# Changes to a minibinder against a PqqD family protein

The target was a PqqD family protein from Lachnospiraceae.

Target sequence: METCRRVKIAVRRHVMYKRRERPYQKIKNDTRTLVLAGDQKSIIILNETAFVIWETCDGLNLRELVKKILELYKLPEEEYQATIENDCQNILTYLAENGLIKEYH

Starting minibinder: EEEEEEEEEEEEELTASSSRITAAKLKKIAATAAKLAKENDKGNGKFIYVDENGNEIIIIFIFGLWLR

The two are predicted to dock like this:
């Protein structure tokens, strides 16, 4: 018999993100941006969506970030919340792996 | 007596393979990286760009997917 709930979701709500300042260069006549990775051995190419997450996530947890993005793009929460949340989770993981953000509590 | 001698350990890497990329180098390769990204319409991924000096530079695509 089990009564285990998805406690992992609650724990993620308390994870905060700290944006790391990195040299970057917007690509001329393009929506993409080059960013120097934290190890200075890789160049990260972000599309507009990933760049917005990187610029916006500082000092926020996942729920706050998703809310801010919904407001920024004027999207109905009922229709887009789950999609944006999933995309944010994936992108934040990639950003952290490459030294563009840090996780903290 | 004033005698000063310092021995300096040297580790020489014959190919100082671009272990660090500067902001200036980032700007220098931006046009080339843009061209490669435009020709590669794959999503997230990783590939290696070799610059004019033979240095290997890792390029990583991080693309979000909403509203595209």
């Amino acid at each position: 018999m089990e009564t285990c709930r998805r406690v992992k979701i609650a724990v993620r709500r308390h994870v905060m993100y700290k944006r790391r300042e990195r040299p970057y260069q917007k690509i001329k006549n393009d929506t993409r941006t080059l960013v120097l990775a934290g190890d200075q051995k890789s160049i990260i190419i972000l599309n507009e969506t990933a760049f917005v997450i990187w610029e916006t996530c500082d000092g926020l947890n996942l729920r706050e970030l998703v809310k801010k993005i919904l407001e920024l793009y004027k999207l109905p929460e009922e229709e887009y919340q789950a999609t944006i949340e999933n995309d944010c989770q994936n992108i934040l993981t990639y950003l952290a792996e490459n030294g563009l953000i840090k996780e903290y509590h | 007596e004033e005698e000063e001698e310092e021995e300096e350990e040297e580790e020489e890497e014959l190919t100082a393979s671009s272990s660090r990329i500067t902001a200036a180098k980032l700007k220098k390769i931006a046009a080339t990286a843009a061209k490669l990204a435009k020709e590669n319409d794959k999503g997230n991924g990783k590939f290696i760009y070799v610059d004019e000096n033979g240095n290997e530079i890792i390029i990583i695509f991080i693309f979000g997917l909403w509203l595209r």

Every structure here was modeled, and every binding outcome is a prediction drawn from those models, not a measurement.

## The binder's strand, tail and helix

Step 1 changed I to K at position 58 and L to F at position 65, and predicted binding was about unchanged. In the binder's second strand, K58 gave up contact with target S42 but kept the backbone hydrogen bond to target I43. In the C-terminal tail, F65 reached target T49, I69, Y73 and I84, while neighboring W66 lost I53 and I69, so the rings may have competed for space. The starting design remained the parent sequence, the best so far and the basis for the next step.

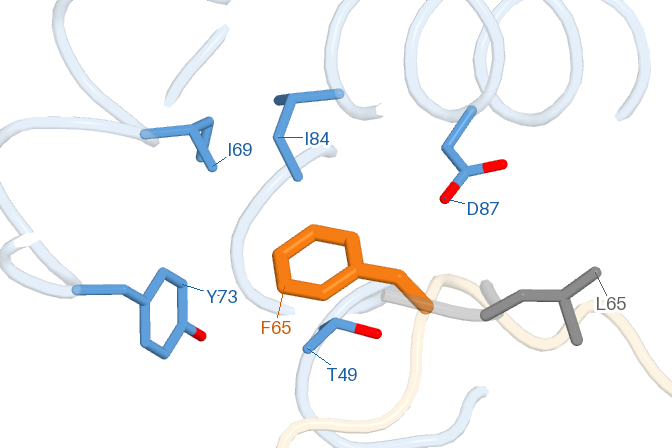
L to F at position 65 beside target T49, I69, Y73, I84 and D87, with the old side chain gray, the new one orange and target residues blue. Throughout, dashed lines are the polar contacts of just the one model drawn; the description keeps to bonds found in a majority of the models.

Step 2 combined L to F at position 26, A to D at 34, A to V at 37 and L to F at 65. The set was predicted to be beneficial and became the parent sequence. On the binder's second helix, F26 left target Q25 and added V35 and L36, while V37 added target I27. D34 lay against target K28, and F65 against D87. Fuller coverage of the nonpolar sheet is a plausible explanation, though no change was isolated.

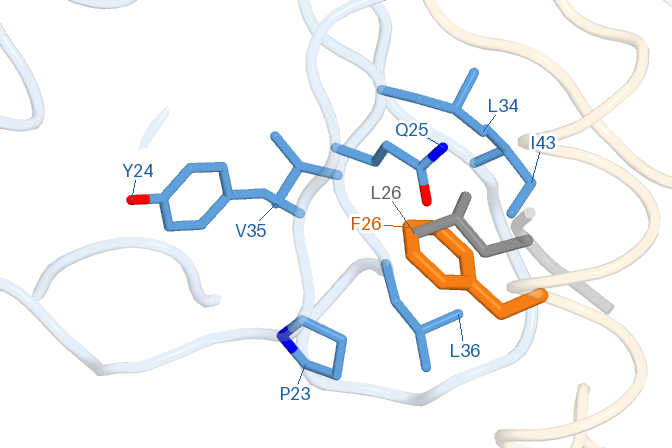
L to F at position 26, with target P23, Y24, Q25, L34, V35, L36 and I43.

In step 3, S to T at position 18, F to V at 61 and F to R at 65 were together predicted to be neutral and were not kept. Binder position 18 had little contact either way, and V61 still rested on target I45. R65 retained the hydrogen bond to target D87, which comes from the backbone and needs no particular side chain.

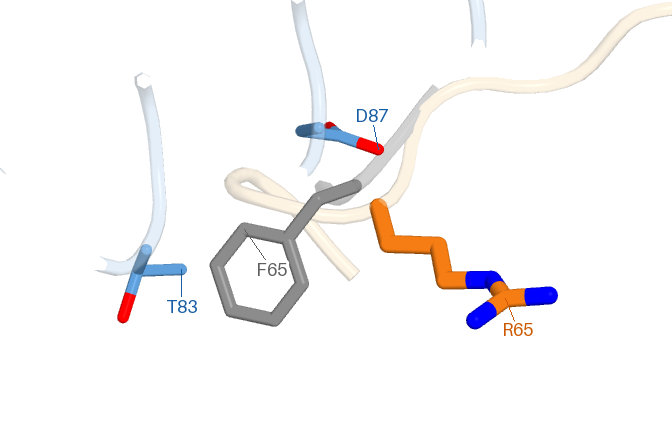
F to R at position 65, near target T83 and D87.

Step 4 tried A to G at position 33, I to K at 58 and L to S at 67, with little effect on predicted binding. Binder G33 only grazed target I27 and L34, S67 lost the leucine's contact with target L75, and K58 kept its backbone bond. The lost packing apparently mattered little, and the parent sequence stayed.

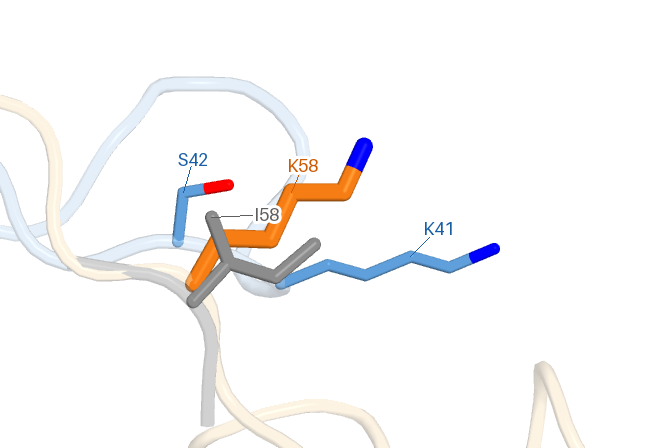
I to K at position 58, near target K41 and S42.

## Around target K28, R32 and N47

Step 5 introduced A to R at position 30, V to R at 37 and I to L at 58. These were predicted to weaken binding greatly and were dropped. Binder R37 put positive charge beside target R32, R30 moved from target Q25 to I27, and L58 kept the strand pairing. The whole binder shifted, and its I21 lost target Q40 and K41. Charge repulsion and added bulk under the helix could both have contributed.

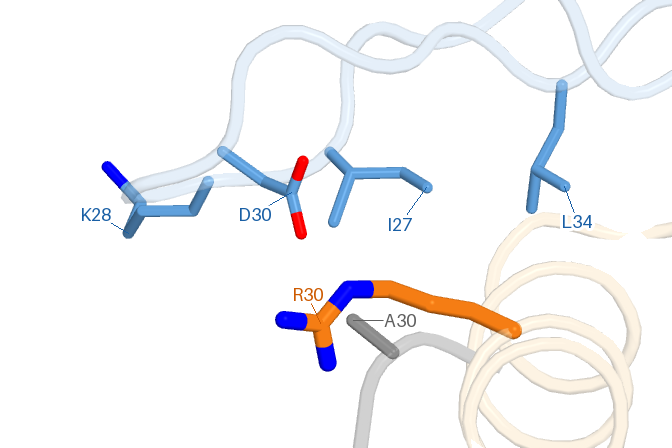
A to R at position 30, with the old binder laid onto the new pose, beside target I27, K28, D30 and L34.

Step 6 brought K to E at position 38, I to K at 58 and W to F at 66. Predicted binding was improved, and all three entered the parent sequence. Binder K38 had made no lasting contact, whereas E38 formed a salt bridge with target K28. W66 had been touching only target T49, but the smaller F66 also reached I53, I69, I84 and D87. Because K58 had appeared in two neutral steps, the charge reversal and the ring's fit are the likelier causes.

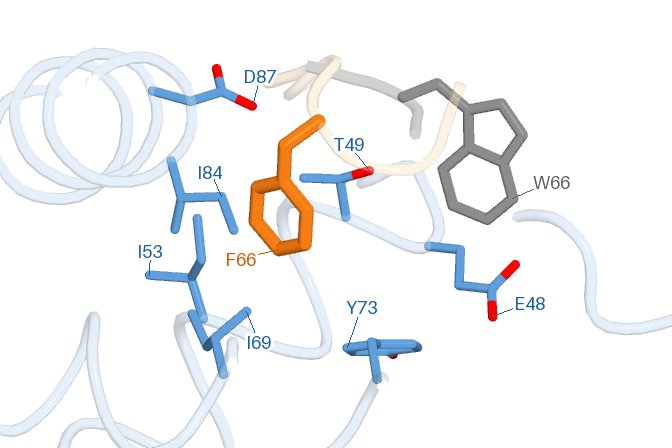
W to F at position 66, among target E48, T49, I53, I69, Y73, I84 and D87.

Step 7, with A to Q at position 31, I to F at 48 and G to A at 64, was predicted to be neutral and was set aside. Binder positions 31 and 48 had no stable target contact before or after. The methyl of A64 met target T49, A50 and I91, but binder F65 lost its hydrogen bond to D87, perhaps offsetting the gain.

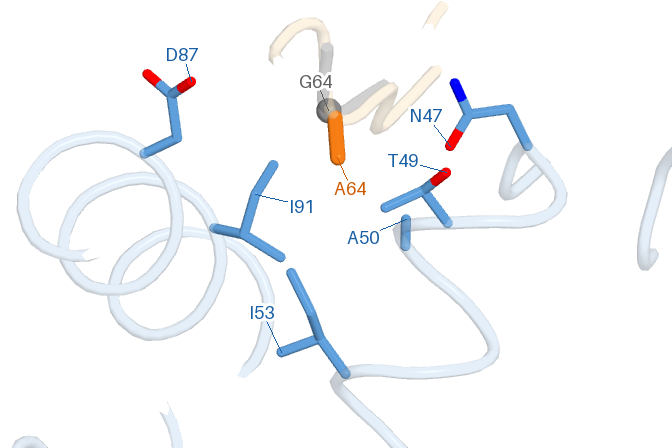
G to A at position 64, with target N47, T49, A50, I53, D87 and I91.

Step 8 changed F to L at position 26, A to D at 33, I to T at 57 and F to Y at 63. The combination was predicted to be strongly deleterious and was discarded. Binder L26 no longer reached target V35 and L36, and D33 placed a charge against nonpolar target I27. T57 touched target I43. Y63 gained a hydrogen bond to target R32, but binder D41 lost its salt bridge to that arginine. The cost cannot be assigned to one change.

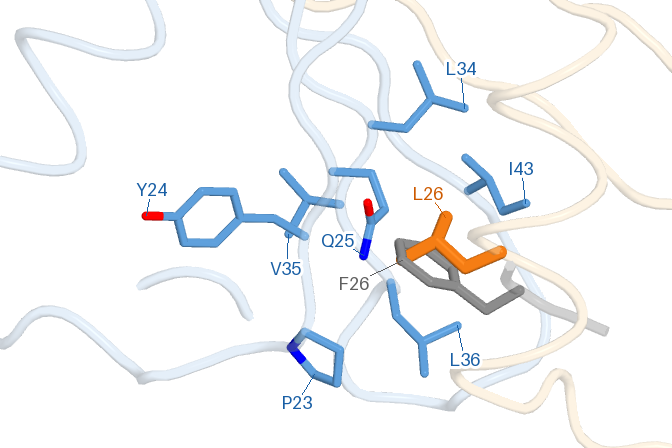
F to L at position 26, with target P23, Y24, Q25, L34, V35, L36 and I43.

## The loops and the face of the target strand

Step 9 made two changes, R to L at position 20 and A to E at 23, and predicted binding was essentially unchanged. In the loop before the binder's second helix, L20 kept target Q40 and added K41, while E23 newly touched target P23. These extra contacts brought no evident benefit, and neither change was retained.

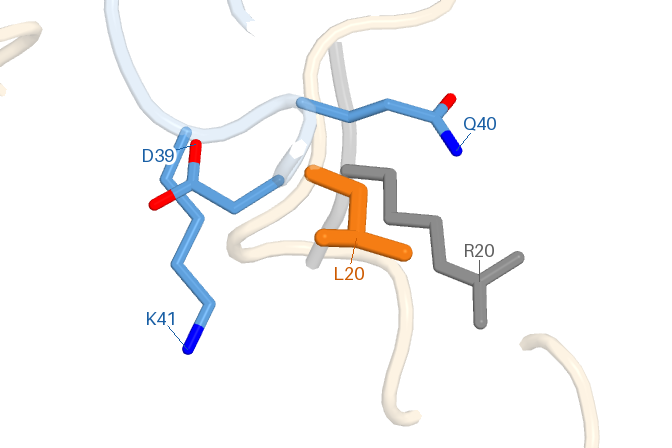
R to L at position 20, near target D39, Q40 and K41.

In step 10, F to M at position 63 and G to P at 64 sharply reduced predicted binding and were rejected. Binder F63 had covered target R32, I45, L46 and N47, while G64 hydrogen-bonded to N47 through its backbone. Both replacements merely brushed N47. Proline lacks an amide hydrogen and restricts the backbone, so it may have distorted the tail just as the ring's packing was lost.

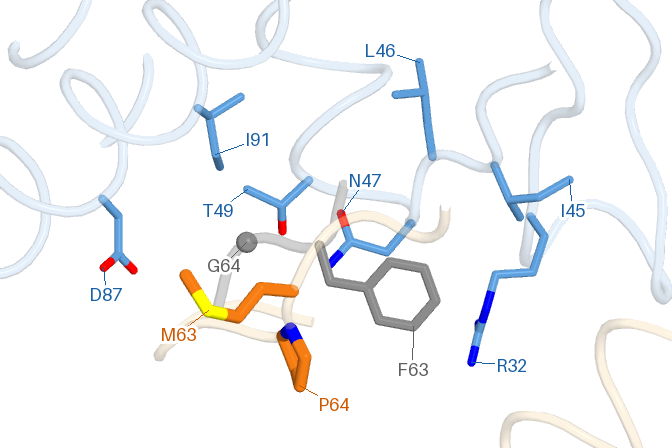
F to M at position 63 and G to P at 64, with target R32, I45, L46, N47, T49, D87 and I91.

Step 11 paired A to M at position 33 with F to D at 63, which was predicted to weaken binding, so the parent sequence stood. Binder M33 moved from target I27 to L34. D63 retained only target N47 and formed no salt bridge with R32, while binder F66 lost target T49 and I53. Together with step 10, this suggests that the ring at 63 helped seat the tail.

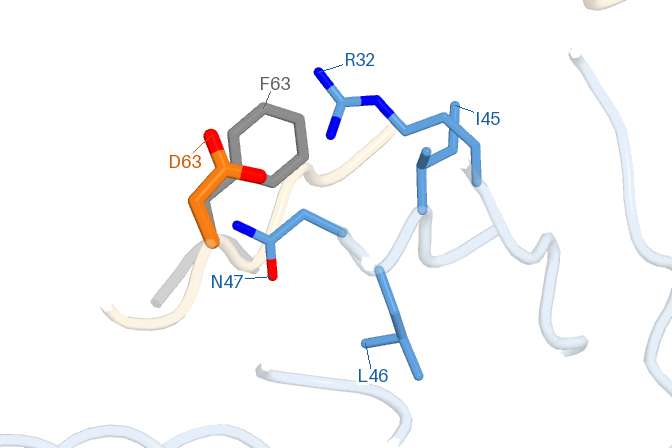
F to D at position 63, with target R32, I45, L46 and N47.

Step 12 changed D to E at position 41 and I to M at 59. The pair was predicted to strengthen binding and was carried forward. Binder D41 had bridged only to target R32, whereas the longer E41 also reached K28. M59 lay on target I43 and I45, as isoleucine had. The added salt bridge is the clearer explanation, although methionine's flexibility may also have helped.

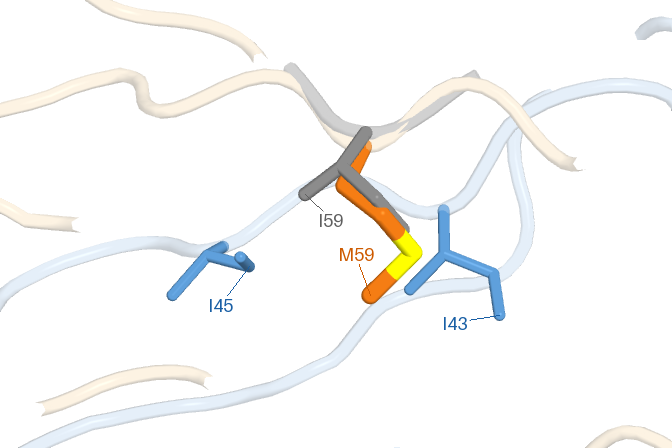
I to M at position 59, against target I43 and I45.

Step 13 combined R to L at position 20, I to F at 48 and G to A at 64. Predicted binding was reduced, and none was kept. Binder L20 and A64 made the same additional contacts as before, and F48 stayed off the target, but binder F66 lost target I53 and L67 lost T49. Each change had appeared in a neutral step on an earlier parent sequence, and the contacts do not clearly explain the difference.

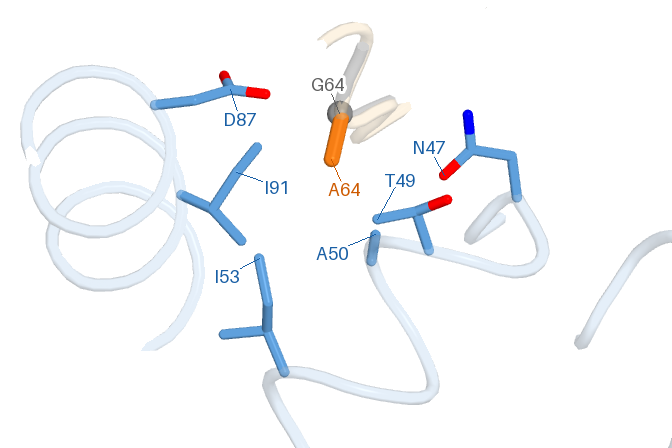
G to A at position 64, beside target N47, T49, A50, I53, D87 and I91.

In step 14, E to S at position 41 and M to Q at 59 were predicted to be highly deleterious and were abandoned. Short, uncharged S41 lost the salt bridges to target K28 and R32. Polar Q59 still touched target I45 but left I43. Charge pairing and nonpolar cover disappeared together, so either or both could be responsible.

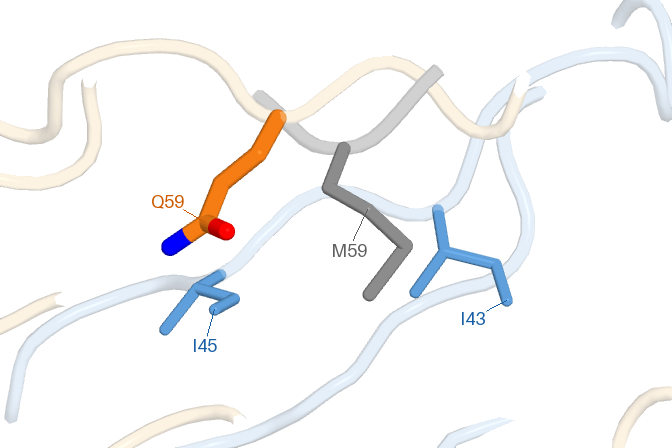
M to Q at position 59, beside target I43 and I45.

## The nonpolar patches by target I91 and L34

Step 15 tried D to G at position 34, E to L at 38, I to T at 62 and F to L at 65. Predicted binding fell steeply, and the parent sequence was retained. Binder I62 had nestled among target I44, L46, I91, Y94 and L95; the smaller, polar T62 stayed bonded to the I45 backbone but packed only against Y94. G34 lost the hydrogen bond to the target K28 backbone, L38 met target I27 and D30, and L65 touched T49, D87 and I91. An underfilled pocket at 62 and lost acidic partners for K28 are both plausible causes.

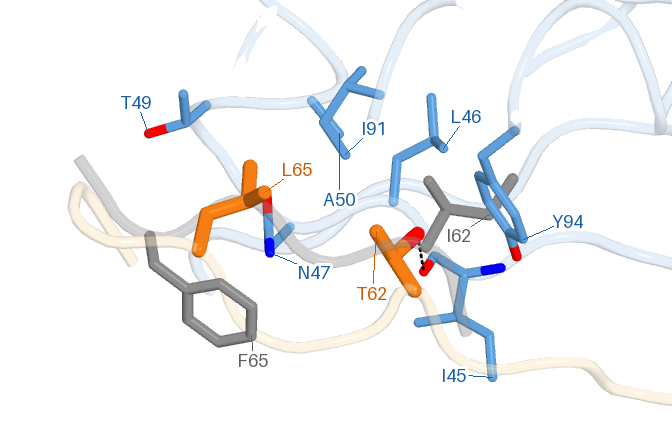
I to T at position 62 and F to L at 65, with target I45, L46, N47, T49, A50, I91 and Y94.

Step 16, F to K at position 26 with L to I at 67, was predicted to weaken binding severely and was not adopted. Binder K26 hydrogen-bonded to target Q25 but left P23, Y24, V35, L36 and I43, while I67 kept only target Y73. The binder shifted, and its I21 lost the backbone bond to target Q40. Since serine at 67 had been tolerated in step 4, exchanging a ring for a charge at 26 probably mattered more.

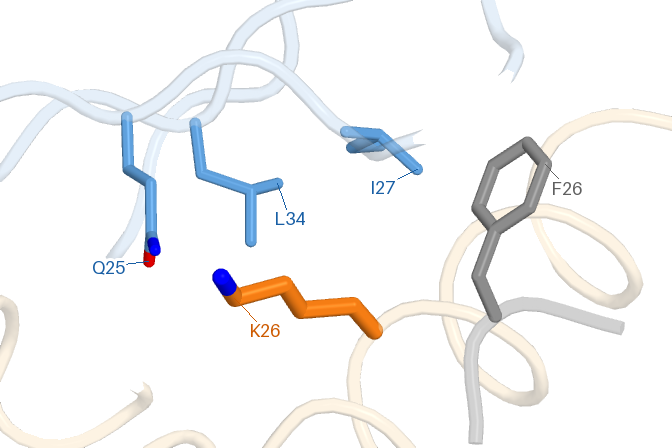
F to K at position 26, with the old binder laid onto the new pose, beside target Q25, I27 and L34.

Step 17 changed A to E at position 23 and G to A at 64, a pair predicted to be neutral and not kept. Binder E23 touched target P23, and A64 again reached target T49, A50 and I91 while F65 lost its bond to D87. Alanine alone therefore seems unlikely to explain step 13.

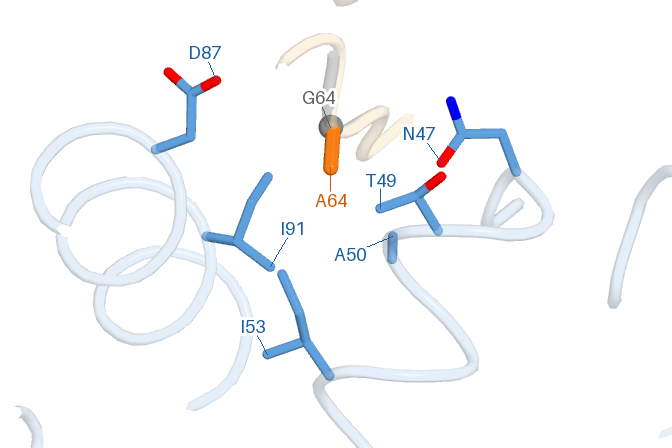
G to A at position 64, near target N47, T49, A50, I53, D87 and I91.

## What this target wants from a binder

The best design came from step 12 and carried the changes of steps 2, 6 and 12. Its modeled interface was confident, and its predicted binding was greatly improved over the start.

Final sequence: EEEEEEEEEEEEELTASSSRITAAKFKKIAATADKLVEENEKGNGKFIYVDENGNEIKMIFIFGFFLR

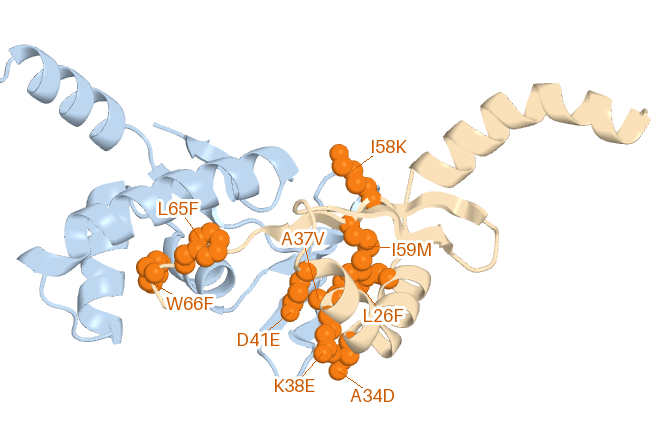
The whole final complex, with the target pale blue, the binder pale orange and side chains that differ from the start as orange spheres.

The predictions favored a binder strand, positions 58 to 62, paired through its backbone with target I43 and I45, with nonpolar side chains at 59 and 62. In the tail, they favored phenylalanine at 63 and 66 and glycine at 64, where alanine brought no gain. Across the target's sheet, binder I21 and F26 covered the patch around L36 and I43, with V37 against I27 and I45. Acidic residues at binder positions 34, 38 and 41 suited target K28 and R32, although E38 had little contact in the final model. Positions 58, 61, 65 and 67 tolerated some variety.

Because changes always came in groups, the advice for any one position is an inference. The predictions argued against positive charge at 26 or 37, polar residues at 59 or 62, replacing phenylalanine at 26 or 63, proline at 64, and removing the acid at 41.